The target was a glycosyltransferase from Cronobacter, possibly a single domain of it: MALALSQSDAVITHGGLNTVMDAIASATPLLVVPLAFDQPGVAARVEHCGIGQRISRFAGRRTFARKLKTLLGDDRCRARLVAMQRALA

The starting binder was a nanobody (VHH), numbered sequentially along its chain: QVQLQESGGGLVQAGGSLRLSCAASGNISNAFFIGWYRQAPGKERELVAGIILEAILVYADSVKGRFTISRDNAKNTVYLQMNSLKPEDTAVYYCAVLLPLPGRPSILRLYWGQGTQVTVSS

Folding the sequences together gives this model.
């Protein structure tokens, strides 16, 4: 489920295609919490390409906070997203 | 540096088909984005079709169901199959790929081809 977006925000999502595309269109980093075992390769692609991170829904508060802080401070990730946003505009 | 060369354009009657090819001089399998754009005279360049994150296909509403983007990684080539062509599809078509810069892989650069003309007559 997507949350409201700003330049200082991340999108927290289960990895649905529409939400991922909205995040790219807004150059917003993704934190993907896959549902069950069978989430599609889109979540893996997000992490592999460096525009977001995956996190287990069973991860504790400390792990969640650490990944979110890392993601929000990652200028390289944001630069990749901006480049993708511009290509899609 | 990656160089892109389009081919397959030409003159075709409305309702016809063309297949455009874009040959890349280097490996594009790691591209963050691969796209076909078009630009008609006096108009802004627009995205026609794209492959995002190596897997997600997107199309402009005006071409959905008629155009198909694909690629052949072994040949470093991207294709645009254009069916049911209309006069309003007349444009110069460009391919583009978004790739990490050599030596600075956290920075992405969009590389462009030189374009190929597609003309659809009624």

All structures and binding outcomes were computed, reflecting predicted interface quality without experimental support.

Incorporating F32A/V58Q was predicted to boost affinity. In the binder's CDR1, Phe32 had lain against target Cys49, Arg80 and Met84, whereas Ala32 kept only Met84. In CDR2, Gln58 rested on target Met21, which the shorter valine had only grazed. Relief of crowding or the longer reach may have helped, but the replacements were not separated. This variant became the template, the design on which further replacements were made.

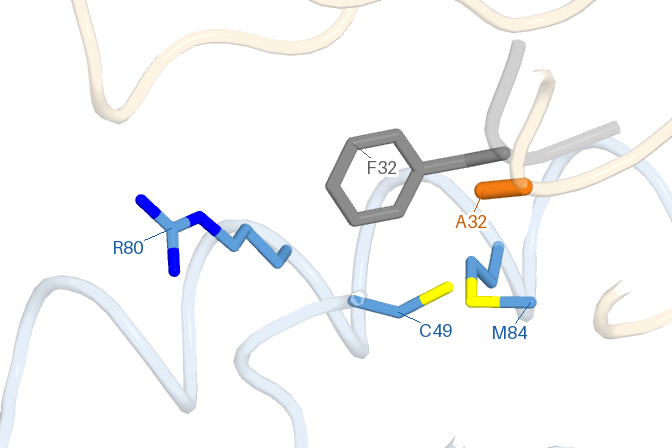
F32A is shown with the old side chain in gray, the new one in orange, and target Cys49, Arg80 and Met84 in blue. Each close-up shows one of several predicted models, with close polar atoms joined by dashes; only those that persist from model to model count as bonds in the text.

The predicted affinity of the S106G variant, set against the template, came out about even. Glycine gave up this CDR3 position's contact with target Arg76 but kept the backbone hydrogen bond to target Arg80, which needs no side chain. The serine side chain therefore seemed to contribute little, and the template was unchanged.

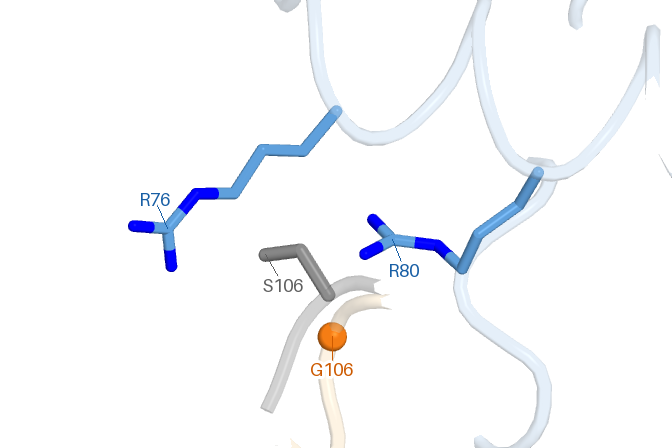
S106G is shown beside target Arg76 and Arg80.

The I52V variant was modelled as a better binder than the template and was carried forward. Both residues at this CDR2 position contacted target Met21 and Leu88, so the contacts did not explain the gain. Valine keeps isoleucine's branched, nonpolar character with one carbon fewer, and may have fitted this hydrophobic patch more comfortably.

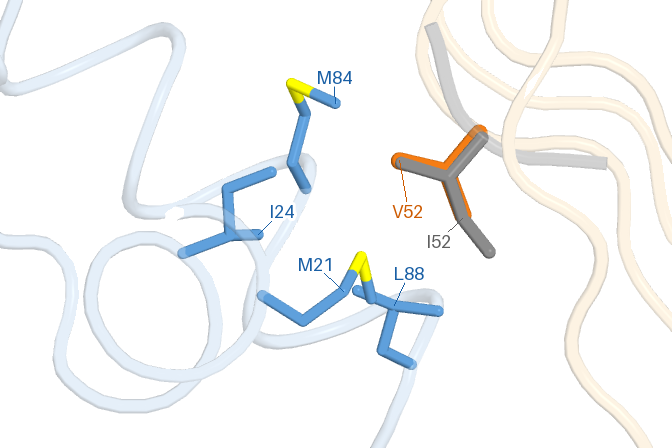
I52V is shown among target Met21, Ile24, Met84 and Leu88.

After I56K/S106W, the binder showed a loss in predicted affinity, and the template was retained. Ile56 in CDR2 had covered target Leu17 and Met21; lysine kept Met21 and hydrogen-bonded to target Asn18 but left Leu17. Binder Trp106 met target Arg76, as serine had. The new polar bond may have been poor compensation for hydrophobic packing, although a cost from tryptophan could not be excluded.

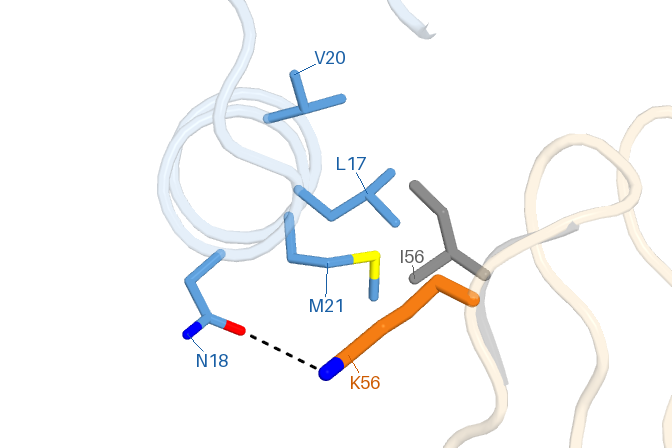
I56K is shown with target Leu17, Asn18, Val20 and Met21.

Swapping in L98M/S106A left predicted binding about equal, and neither replacement was kept. In CDR3, Met98 lay against target Ala83 and Met84 just as leucine had, consistent with their similar size and hydrophobicity. Binder Ala106 still touched target Arg76 and made a backbone hydrogen bond to Arg80, while binder Leu108 lost target Ala83.

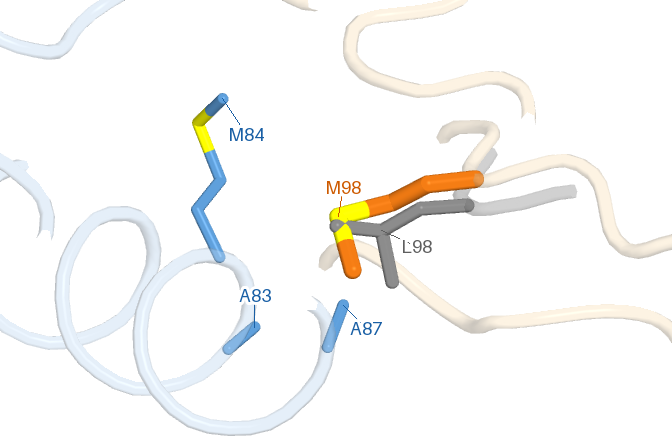
L98M is shown against target Ala83, Met84 and Ala87.

Incorporating N30E/V52L/Q58S/L108M was predicted to reduce affinity sharply, and the variant was discarded. Binder Leu52 kept target Met21 but exchanged Leu88 for Ile24 and Met84, while the short Ser58 scarcely reached Met21. Binder Glu30 remained marginal to target His48, Met108 preserved the contacts with target Arg80 and Ala83, and the backbone of binder Pro105 gained a hydrogen bond to Arg80. The altered CDR2 packing was a plausible but unisolated cause.

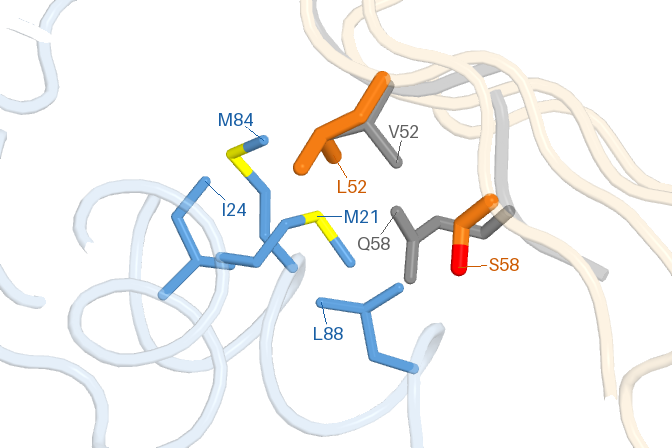
V52L and Q58S are shown with target Met21, Ile24, Met84 and Leu88.

The computed affinity of the F33S/V52A/A55F/L98I variant came out far behind that of the template, which was retained. No reliable binding pose emerged, so the new contacts were unknown. In the template, binder Phe33 had covered target Ala87 and Leu88, Val52 target Met21 and Leu88, Ala55 target Arg45, and Leu98 target Ala83 and Met84. Shrinking the first two while enlarging or reshaping the others probably spoiled the hydrophobic fit.

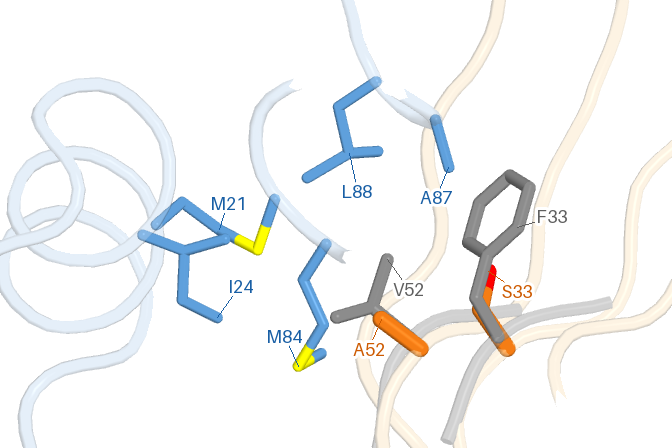
V52A and F33S are shown with the variant laid onto the template's pose, near target Met21, Ala87 and Leu88.

The L53P variant was predicted to be a far worse binder than the template and was dropped. Leu53 in CDR2 had nestled among target Ile24, Cys49, Ile51 and Met84, whereas the proline variant could not be placed with confidence. Proline shortens the side chain's reach, restricts the backbone and removes its amide hydrogen, so it may have distorted the loop as well as vacating the pocket.

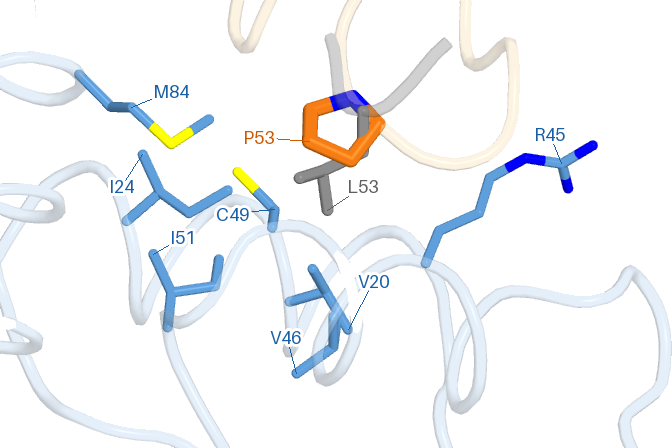
L53P is shown with the variant laid onto the template's pose, near target Ile24, Cys49, Ile51 and Met84.

After I56V, the binder showed a loss in modelled affinity, so isoleucine stayed. Valine still touched target Met21 but no longer reached Leu17. The lysine variant had lost the same contact, suggesting that binder position 56 needed a nonpolar side chain long enough to span both residues. The trimming that had helped at position 52 was thus unfavorable here.

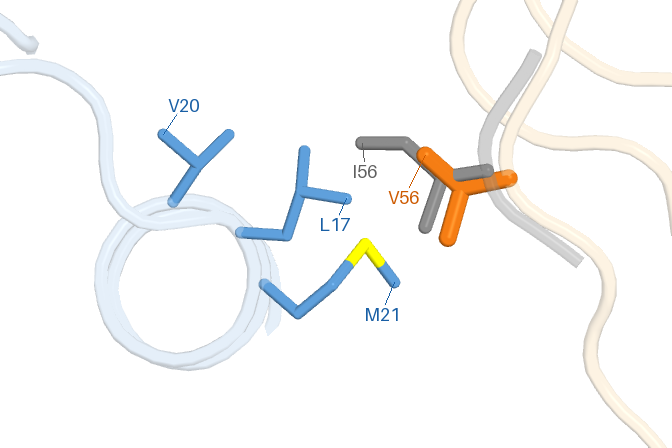
I56V is shown beside target Leu17, Val20 and Met21.

Swapping in V52I/E54I/Q58L/S106G gave a much weaker predicted binder, which was not adopted. Binder Glu54 had formed a salt bridge with target Arg45; the uncharged isoleucine lay on His48 instead. Binder Ile52 added target Ile24 and Met84, Leu58 stayed on target Met21, and Gly106 only skimmed the surface. Elsewhere in CDR2, Leu53 traded target Met84 for Arg45, Ala55 lost target Arg45, and Ile56 lost target Met21. The missing charge pair and the disturbed loop packing could both have contributed.

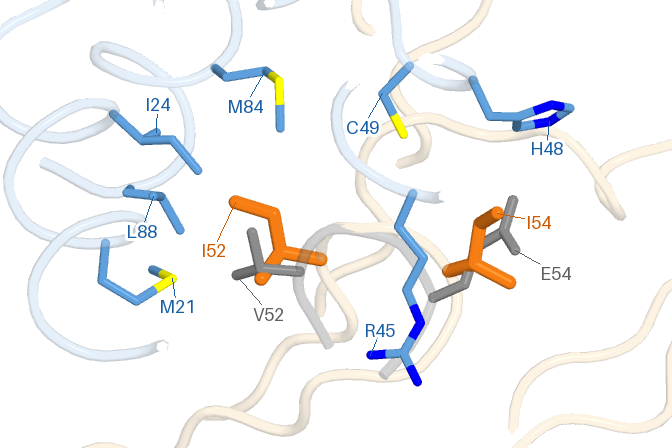
V52I and E54I are shown with target Met21, Ile24, Arg45, His48, Met84 and Leu88.

Incorporating A32D/V52I/Q58L/S106D was predicted to reduce affinity greatly, and the template stood. Binder Asp32 gained a salt bridge with target Arg80, Ile52 again added target Ile24 and Met84, and Leu58 and Asp106 kept their predecessors' partners. Binder Glu54 gained a hydrogen bond to target His48 and contact with Cys49. However, binder Leu47, Leu53 and Ile56 lost target Leu88, Met84 and Met21, respectively. The last two losses occurred in both variants containing V52I/Q58L, hinting that this pair displaced its neighbors.

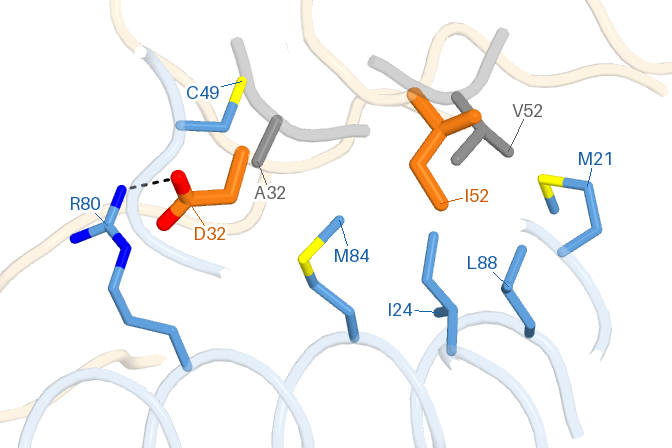
V52I and A32D are shown with target Met21, Ile24, Arg80, Met84 and Leu88.

The predicted affinity of the L53V/P105R/S106G/L108P variant came out ahead, and it became the template. Binder Val53 kept target Cys49 but moved from Ile24, Ile51 and Met84 to Arg45 and Val46. In CDR3, Pro108 kept target Arg80 and exchanged Ala83 for Ala79, while Arg105 and Gly106 only brushed target Arg76. In CDR1, Asn30 settled against target His48 and hydrogen-bonded to its backbone, and Ala32 reached target Arg80. Smaller side chains may have let CDR1 seat more closely, although no single replacement could be credited.

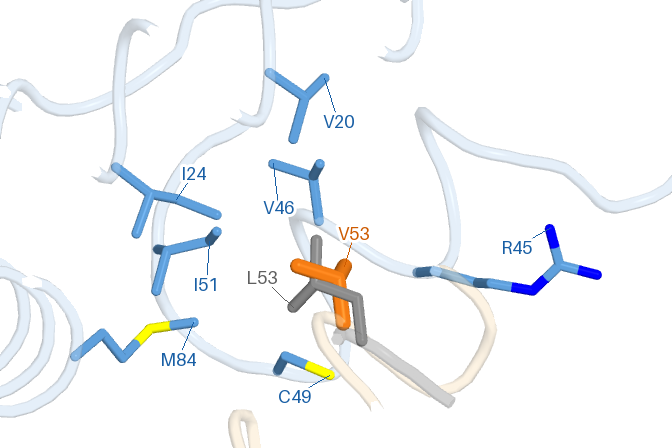
L53V is shown among target Ile24, Arg45, Val46, Cys49, Ile51 and Met84.

The A55E/P108W variant was modelled as a far worse binder than the template and was set aside. Binder Glu55 added a salt bridge to the existing contact with target Arg45. Trp108 spread over target Cys49, Arg80, Ala83 and Met84, where proline had met Ala79 and Arg80, and binder Val53 gained Met84. Yet binder Asn30 lost its hold on target His48, and Ala32 lost target Arg80. The bulky indole may have propped CDR1 away, though the glutamate was not tested separately.

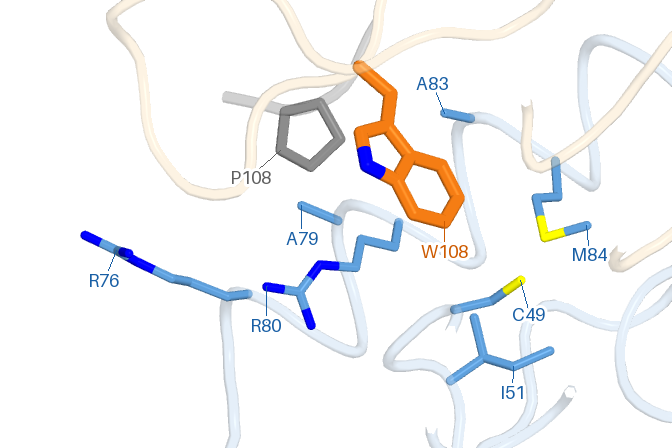
P108W is shown against target Cys49, Ala79, Arg80, Ala83 and Met84.

After P100I, the binder showed a loss in expected affinity, so proline was kept. Isoleucine in CDR3 leaned on target Arg80, which proline had hardly touched, and other gains included a salt bridge from binder Glu54 to target Arg45. Against this, binder Asn30 lost its hydrogen bond, Ala32 moved from target Arg80 to Cys49, and Val53 left target Arg45. Pro100 may have mattered chiefly by shaping the loop.

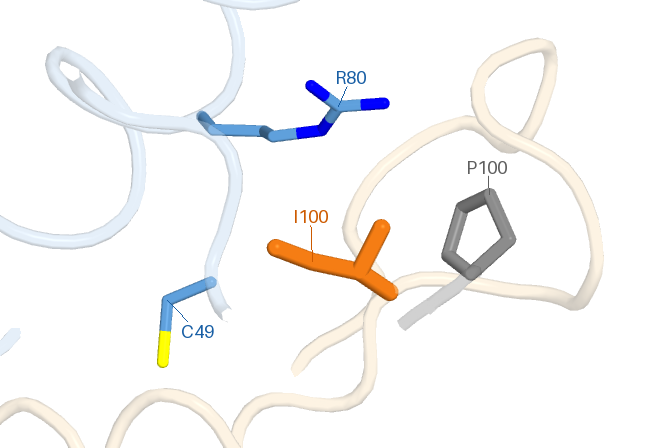
P100I is shown near target Cys49 and Arg80.

Swapping in P102G/P108N left a weaker predicted binder, and the template was unchanged. Pro102 in CDR3 had rested on target Cys49, Gly50 and Arg80, whereas glycine made no lasting contact. Binder Asn108 hydrogen-bonded to target Arg80 but left Ala79. Binder Val53 shifted from target Arg45 and Val46 toward Ile51, and the Asn30 hydrogen bond disappeared again. Removing both prolines probably cost rigidity as well as packing.

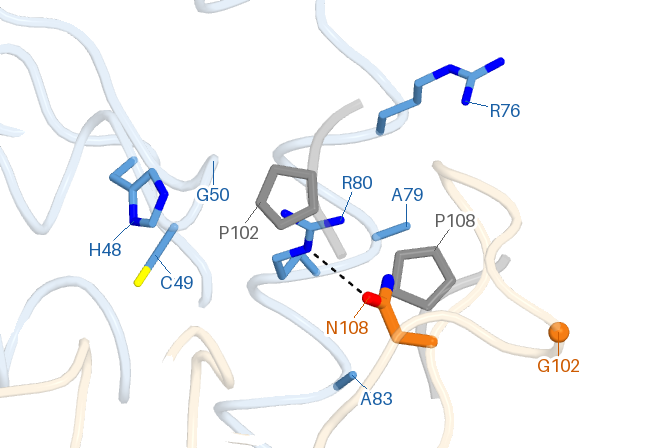
P108N and P102G are shown with target Cys49, Gly50, Ala79 and Arg80.

Incorporating L101R/P102H was predicted to reduce affinity, and neither replacement was retained. Neither new CDR3 residue engaged the target consistently. Binder Leu101 had only grazed target Arg80, so the loss of Pro102 packing seemed the likelier cause. Binder Asn30 also lost its hydrogen bond, Ala32 moved from target Arg80 to Cys49, and Val53 lost target Cys49.

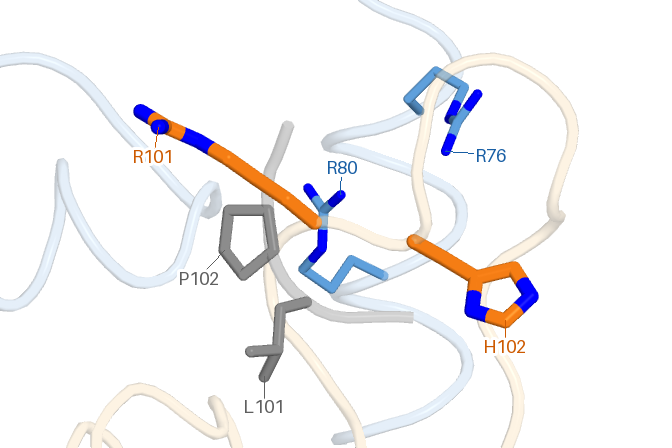
P102H and L101R are shown with the old binder laid onto the new pose, near target Arg76 and Arg80.

The computed affinity of the R105L variant, set against the template, came out about even, and arginine remained. Both side chains made only glancing contact with target Arg76. Tolerance of either a charged or a hydrophobic residue suggested that binder position 105 lay at the periphery of the interface.

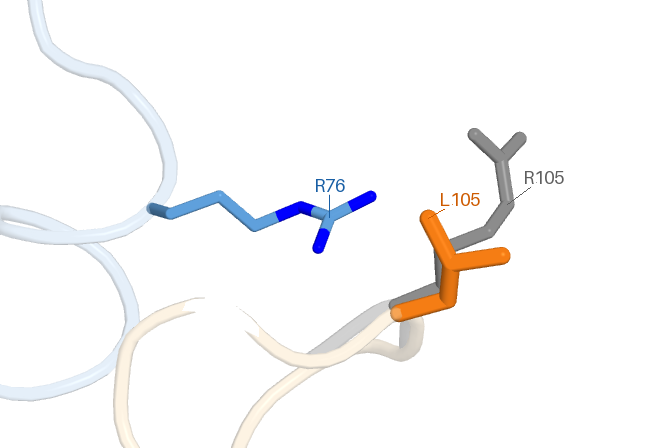
R105L is shown beside target Arg76.

The A32D variant was predicted to be a far worse binder than the template and was rejected. Aspartate kept alanine's contact with target Met84 and formed a salt bridge with Arg80, while binder Pro108 gained target Ala83. However, binder Asn30 parted from target His48, and binder Val53 from target Arg45. Stripping water from a carboxylate beside a hydrophobic surface, together with these losses, probably outweighed the charge pair.

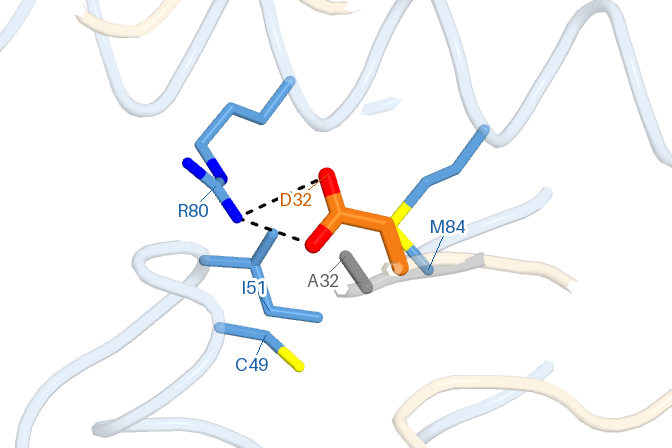
A32D is shown among target Cys49, Ile51, Arg80 and Met84.

The best design carried F32A/I52V/L53V/V58Q/P105R/S106G/L108P, had a confidently modelled interface, and was predicted to bind far better than the starting nanobody: QVQLQESGGGLVQAGGSLRLSCAASGNISNAAFIGWYRQAPGKERELVAGIVVEAILQYADSVKGRFTISRDNAKNTVYLQMNSLKPEDTAVYYCAVLLPLPGRRGIPRLYWGQGTQVTVSS

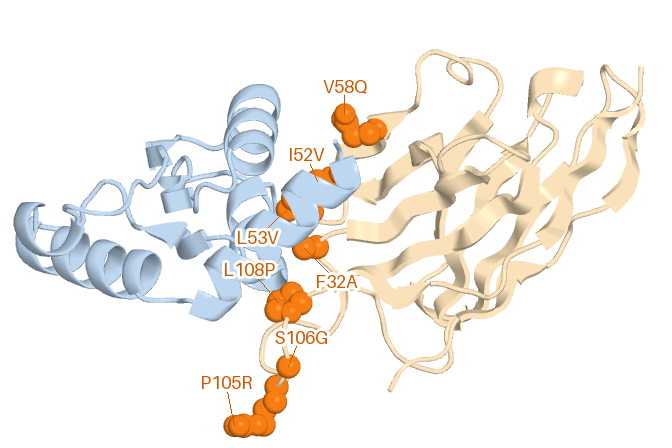
The whole final complex is shown with the target in pale blue, the binder in pale orange, and side chains that differ from the start as orange spheres.

Overall, the predictions favored compact nonpolar side chains against this largely helical site. In the binder's CDR2, these were Val52 on target Met21 and Leu88, Val53 on target Arg45, Val46 and Cys49, and Ile56, whose length was apparently needed to reach target Leu17. Binder Ala32 and Leu98 covered target Arg80 and Met84, with methionine seemingly tolerated at position 98. In CDR3, prolines were preferred at positions 100, 102 and 108, although only the first was tested alone. Binder Phe33, Tyr37, Leu47 and Leu110 held the patch formed by target Ala87 and Leu88, but their individual contributions were not established.

Among polar residues, the favored design placed binder Gln58 on target Met21, Glu54 against target Arg45 and His48, and Asn30 in a hydrogen bond to the backbone of target His48. That bond was missing from every variant that fell behind the final template. Binder positions 105 and 106 tolerated some change. The predictions disfavored aspartate at position 32, proline at 53 and valine at 56, and, on evidence from combined replacements only, leucine at 52 and tryptophan at 108. They did not reward a new salt bridge or hydrogen bond in the variants where Asn30 lost its hold or Ile56 its hydrophobic contacts.